Designing a minibinder for the glycerol uptake operon antiterminator

The surface this binder covers is a stretch of beta strands, bordered by loops and helices, on the glycerol uptake operon antiterminator regulatory protein of Staphylococcus aureus. It mixes nonpolar side chains with polar and charged ones.

The target, which may be one domain of the protein: MNNNILPAIRNIKDLEKLIKTDYKMCVLLDMHIGHIKSIMELLKQNHIECFIHIDLIKGLSHDEFASEFIIQQYKPKGIVSTKSKVIKKRNH

The starting minibinder, 67 residues long: MDELDVAIFPSEEELEELEKIDDDEEYYRKALKIAKKMMRENGLPIPKKLRVGVIDPNGEMVSPFPN

Modelled complex:
Amino acid sequence: MNNNILPAIRNIKDLEKLIKTDYKMCVLLDMHIGHIKSIMELLKQNHIECFIHIDLIKGLSHDEFASEFIIQQYKPKGIVSTKSKVIKKRNH
Amino acid sequence: MDELDVAIFPSEEELEELEKIDDDEEYYRKALKIAKKMMRENGLPIPKKLRVGVIDPNGEMVSPFPN
């Protein structure tokens, strides 16, 4: 499974389209933090893993503490961010 | 009608090719070509309506999805 291309999920409608495919991974973009739990539950039910683009989640501070919360709460495959503090630049 | 939105994480080489393109339509057409190549390499059918966003190695969305 290559991580160079991922279906983008911004709402339930996008998830419904994804379920019709053979993709097993996606990236969450442009959604309200209040919807993430429901999306994550549906993804797990359909055996799909996801990355969360934390800078594009509405209702969430976009800092390193928010990324720690998201990781602990939902345990995504990974985090995508444009902010260096969130990504912890050049992680090894 | 099949449709799918995808985010691509191009290689440094692919990003350099994109950065050379000043025209927005030509840029997006190249990004679409890259996405279709990636889909073919994964054995995935290309939908009738494919929309592409480009994310760089820093996680920045450098080309948003078109409307």

All structures here are computed, so every effect on binding is a prediction rather than a measurement. At the outset, the binder's first strand lies along the target, making backbone hydrogen bonds with target N4, L6 and A8. Each candidate is built from, and compared with, the best design so far, called the working design.

1. Binder F65 reaches from a loop to rest against target A8 and L29. What does F65D do? It is predicted to impair binding. The aspartate finds no lasting contact, and binder E60 parts from target T82. A short, charged side chain is probably a poor substitute for a ring on this nonpolar patch.

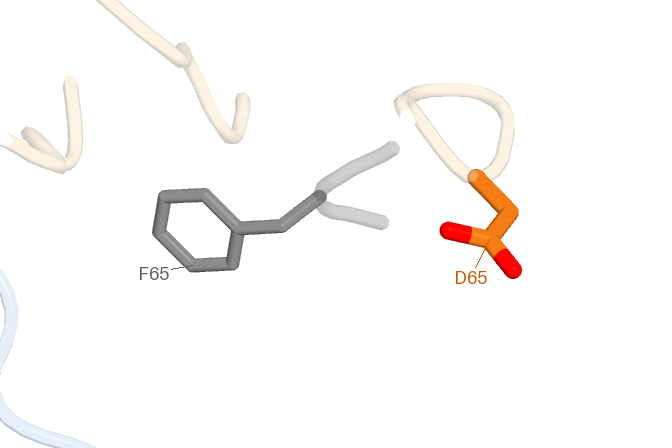
F65D is shown with no target residue near enough to draw; in close-ups, the old side chain is gray, the new one orange and target residues blue. Dashes in these pictures mark polar contacts in a single prediction; the discussion ignores those that don't recur across predictions.

2. On the binder's first strand, L4 leans against target Y23. How does the conservative mutation L4V fare? The modelled interaction gets weaker. Valine has no steady contact with the target, which suggests that, being one carbon shorter, it lacks the reach to meet the tyrosine.

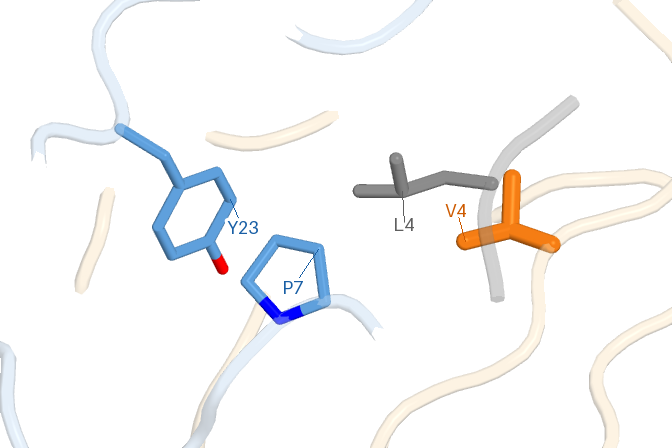
L4V is shown beside target P7 and Y23.

3. Target Y23 also meets L44, in a binder loop. What follows from L44I, which changes shape but not size? This candidate is predicted to bind worse. Isoleucine still touches the tyrosine, while binder E60 loses its contact with target T82. The local contacts offer no clear explanation.

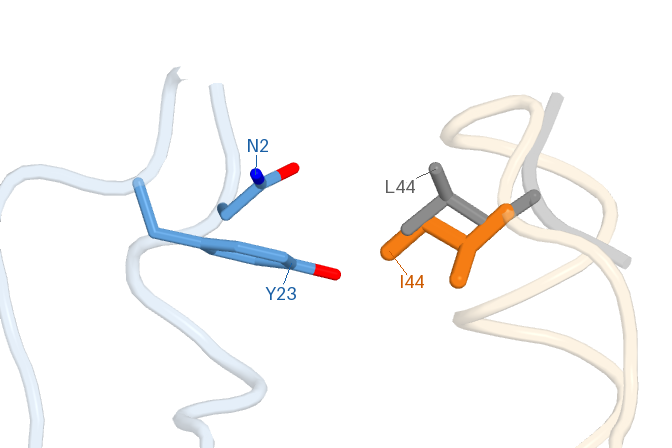
L44I appears with target N2 and Y23.

4. Binder I8, on the first strand, lies against target I5, and the backbone of loop residue G59 hydrogen bonds to target H53. What happens with I8T/G59T? Predicted binding is about the same, and the working design stays. T8 keeps the contact with target I5, whereas T59 only grazes target T82. The binder shifts, losing its hydrogen bonds to target H53 and N2. Threonine's methyl group may preserve enough packing at position 8, though the two mutations cannot be judged separately.

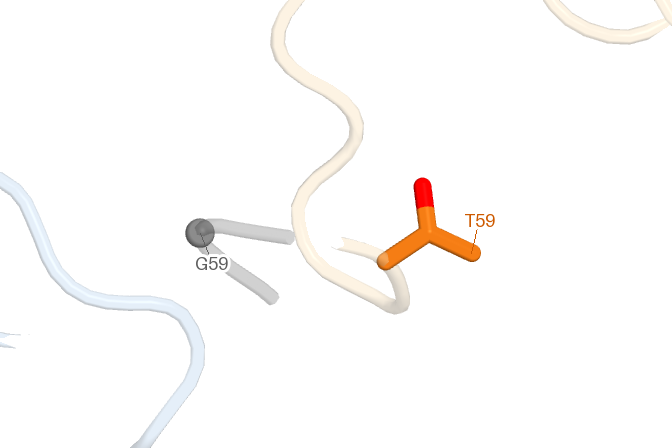
G59T is shown with no target residue close enough to include.

5. Next along the strand, binder F9 pairs its backbone with target N4 and sets its ring against target N4 and L6. What does the added hydroxyl of F9Y bring? The modelled interaction is essentially unchanged, and phenylalanine remains. Tyrosine makes the same contacts in a shifted pose. Binder M61 gains a backbone hydrogen bond to target S81 while binder E3 loses its salt bridge to target K17, changes that may offset each other.

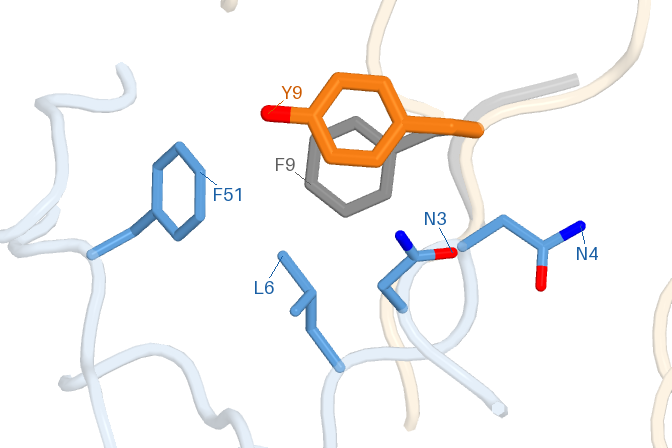
F9Y is drawn among target N3, N4, L6 and F51.

6. Return to binder I8 and its contact with target I5. What if I8K puts a lysine there? The candidate is predicted to bind much worse. It has no reliable placement on the target, so its contacts cannot be read. A likely cause is the cost of bringing a charge against a nonpolar side chain.

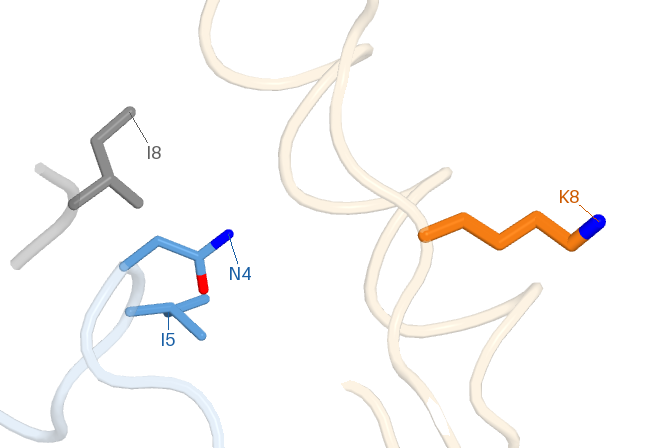
I8K is overlaid on the working design's pose, near target N4 and I5.

7. And what of I8N, which offers the same target I5 an uncharged amide? The modelled interaction gets far weaker, again with no dependable pose. Charge therefore seems not to be the whole story. Isoleucine and threonine both branch at the beta carbon, which suits a strand, and both offer a methyl group for packing; lysine and asparagine do neither.

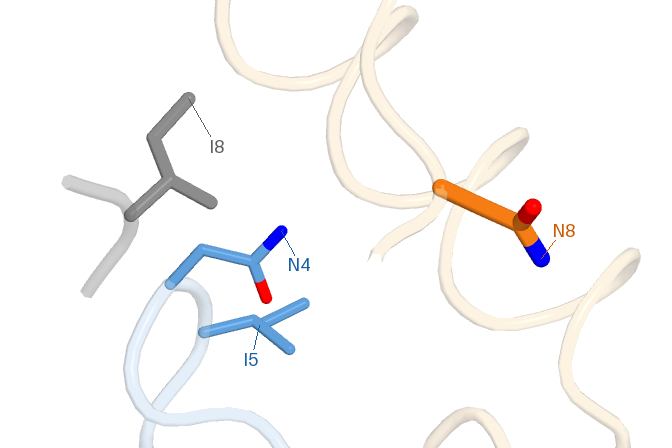
I8N is overlaid on the working design's pose, with target N4 and I5.

8. Binder L4 touches target Y23, and binder F9 touches target N4 and L6. What comes of exchanging them, as L4F/F9L? Predicted binding holds roughly level, and neither mutation is kept. F4 spreads across target P7, L18, T21 and Y23, while L9 retains the old contacts. The pose shifts, trading a salt bridge with target K17 for one with target K83. Gains and losses may cancel, or each mutation may matter little.

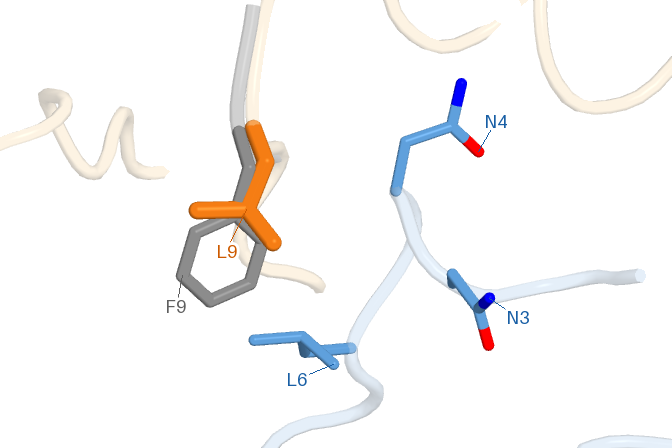
F9L is seen with target N3, N4 and L6.

9. A35, in the binder's second helix, only brushes target I5. How does A35E turn out? It is predicted to impair binding severely, and no trustworthy pose emerges. Glutamate plausibly forces both bulk and charge into a tight, nonpolar spot, and it could also disturb the binder's own fold.

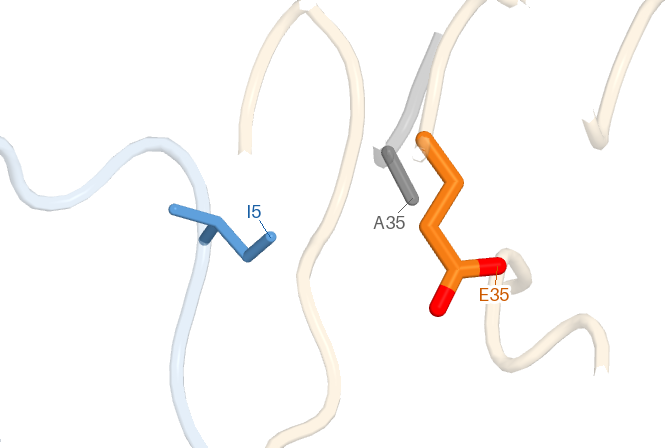
A35E is placed on the working design's pose, next to target I5.

10. Binder D5, on the first strand, pairs its backbone with target A8 and forms a salt bridge with target R10, but sits near the negative charge of target D14. What is the net effect of D5I? The modelled interaction gets much weaker, and the binder cannot be placed with confidence. Presumably the salt bridge is worth more than any relief from repulsion.

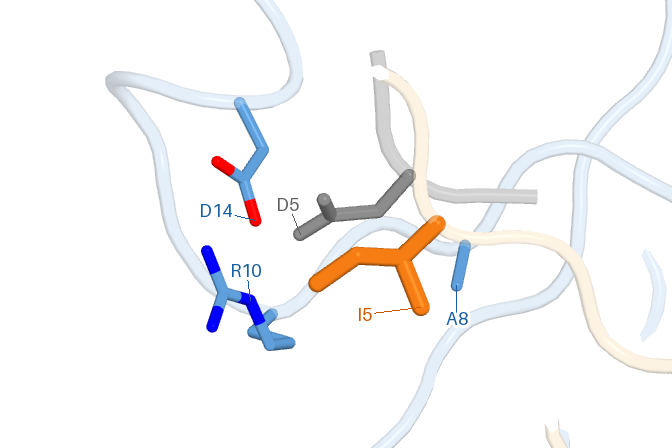
D5I is shown with target A8, R10 and D14.

11. G53, in the binder's second strand, makes no steady contact with the target. What does G53A do? It is predicted to improve binding, and this candidate becomes the working design. Alanine has no steady target contact either, so the interface does not explain the gain. One possibility is that replacing a flexible glycine steadies the strand.

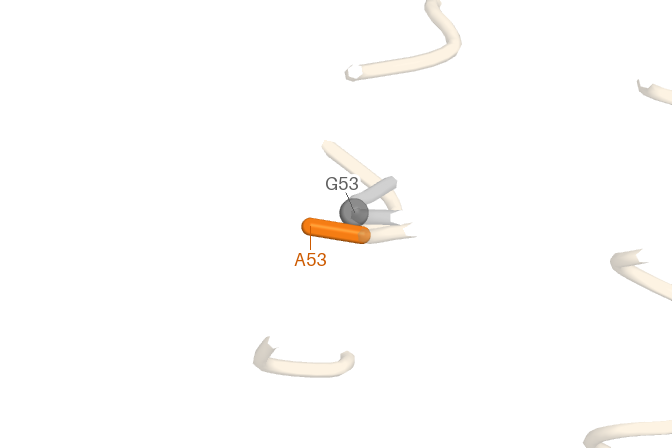
G53A appears with no target residue within drawing distance.

12. With A53 in place, binder D5 still bonds to target A8 and R10. How does D5I fare in this setting? The candidate is predicted to bind worse, though the drop is less steep than before. Isoleucine keeps the backbone bond and lies against target A8 and R10, but the salt bridge is gone, and binder L4 and F65 lose touch with target Y23 and A8, respectively. Nonpolar contact apparently does not replace the charge pair.

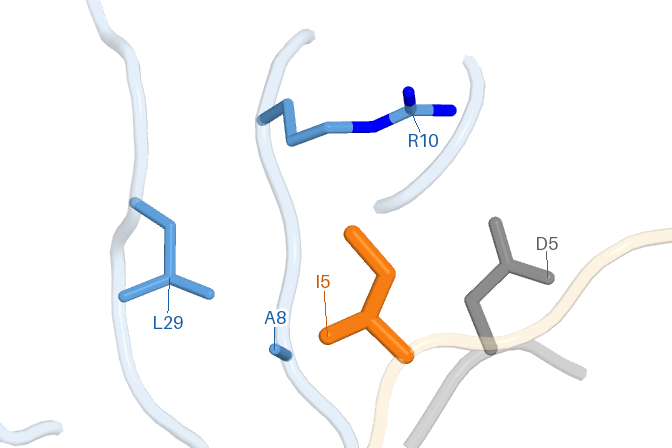
D5I is drawn here with target A8, R10 and L29.

13. Binder F9 covers target N4 and L6, while binder L44 meets target Y23. What should we expect of F9D/L44Y? The modelled interaction gets far weaker. Y44 still meets target Y23, and D9 holds on to target N4 but no longer reaches target L6. Putting a charge beside that leucine is a plausible cause, although neither mutation is tested alone.

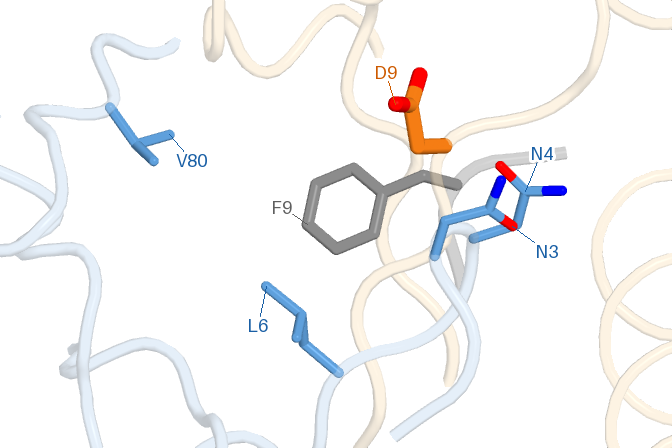
F9D is shown among target N3, N4, L6 and V80.

14. Consider binder F65 again, resting on target A8 and L29. What happens with a small, neutral replacement, F65T? Binding is predicted to be impaired. Threonine makes no lasting contact, and the binder shifts, giving up contacts with target H53 and T82. Taken with the aspartate result, this suggests that the patch favors a large nonpolar side chain.

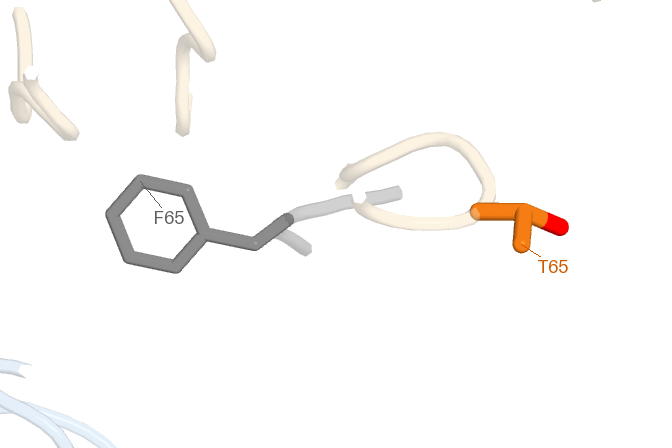
F65T is pictured with no target residue near enough to show.

15. What if F9M replaces the binder's ring on target N4 and L6 with a flexible, sulfur-containing chain? The candidate is predicted to bind better, and M9 joins A53 in the working design. Methionine keeps the old contacts and also reaches target F51. Elsewhere, binder V6, L44 and I55 gain contacts with target P7, N2 and V80, respectively, while the salt bridge to target K17 and some packing on target I5 are lost. An unbranched chain may fit where rings and leucine do not.

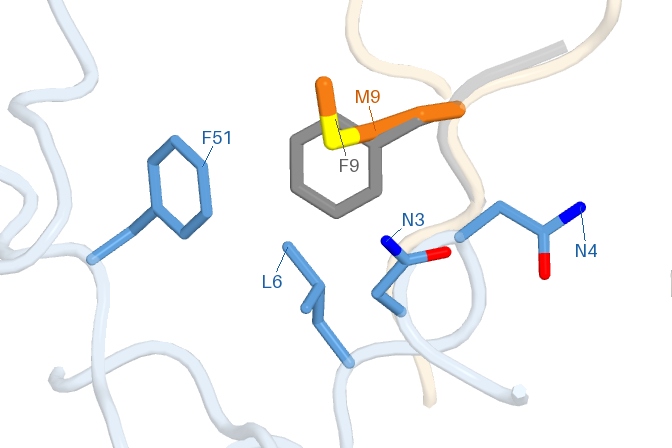
F9M appears with target N3, N4, L6 and F51.

16. Binder A7, on the first strand, engages target L6 through its backbone alone, and M39, in the second helix, just skims target I5 and Y23. Where does A7Y/M39I lead? The modelled interaction gets stronger, and both mutations are carried forward. Y7 keeps the backbone bond and lays its ring against target V27 and H53, while I39 remains a marginal contact. Binder M61 moves from target V80 to T82, and binder F65 leaves target L29. The new aromatic packing may help, but its share cannot be separated from that of M39I.

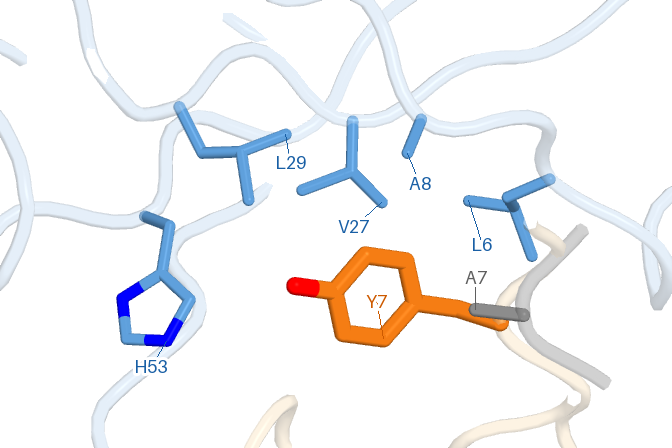
A7Y is drawn with target L6, A8, V27, L29 and H53.

17. Binder D5 continues to pair with target A8 and bridge to target R10. How does leucine do there, in D5L? It is predicted to impair binding, so aspartate stays. The backbone bond survives but the salt bridge is lost, and binder R51 no longer sits near the like charge of target R10. As with isoleucine, the missing charge pair seems to outweigh any benefit.

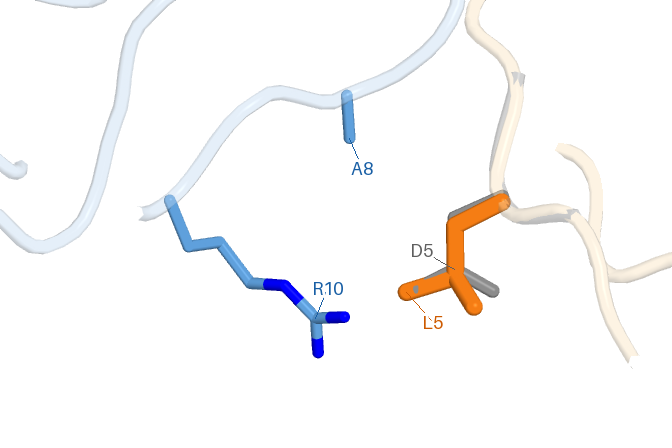
D5L is shown beside target A8 and R10.

The best design overall carries A7Y/F9M/M39I/G53A and is predicted to bind far better than the start, with a confidently modelled interface.

Its sequence: MDELDVYIMPSEEELEELEKIDDDEEYYRKALKIAKKMIRENGLPIPKKLRVAVIDPNGEMVSPFPN

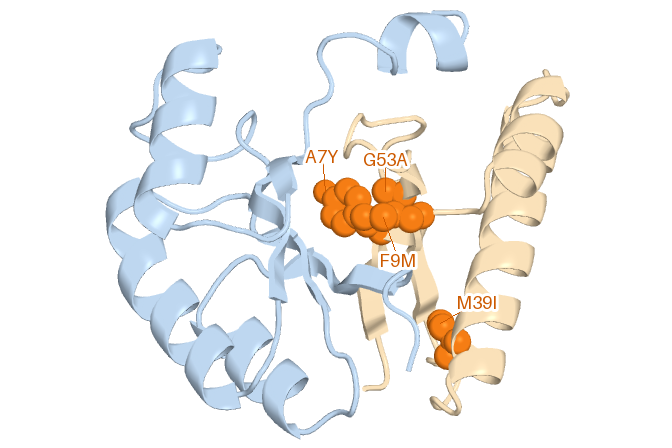
The whole final complex shows the target in pale blue, the binder in pale orange and the side chains that differ from the start as orange spheres.

What, then, does this target want from a binder? The predictions favor a strand whose positions 5, 7 and 9 pair with the backbone of target A8, L6 and N4. Along it, they favor aspartate at 5, facing target R10, and a flexible nonpolar chain at 9, where methionine reaches target F51. Tyrosine at 7, against target V27 and H53, is favored at least in company with I39. Binder position 8 appears to suit a beta-branched residue, and position 4 a nonpolar one long enough to reach target Y23.

Around that strand, the models prefer leucine at binder position 44, phenylalanine at 65 and alanine over glycine at 53. The final model also has backbone bonds from binder G59 and M61 to target S81, and salt bridges to target K85 and R90, though no candidate isolates their value. The predictions argue against shrinking binder L4 or F65, making D5 nonpolar, putting lysine or asparagine at 8, and placing an acidic side chain at 35 or, probably, at 9.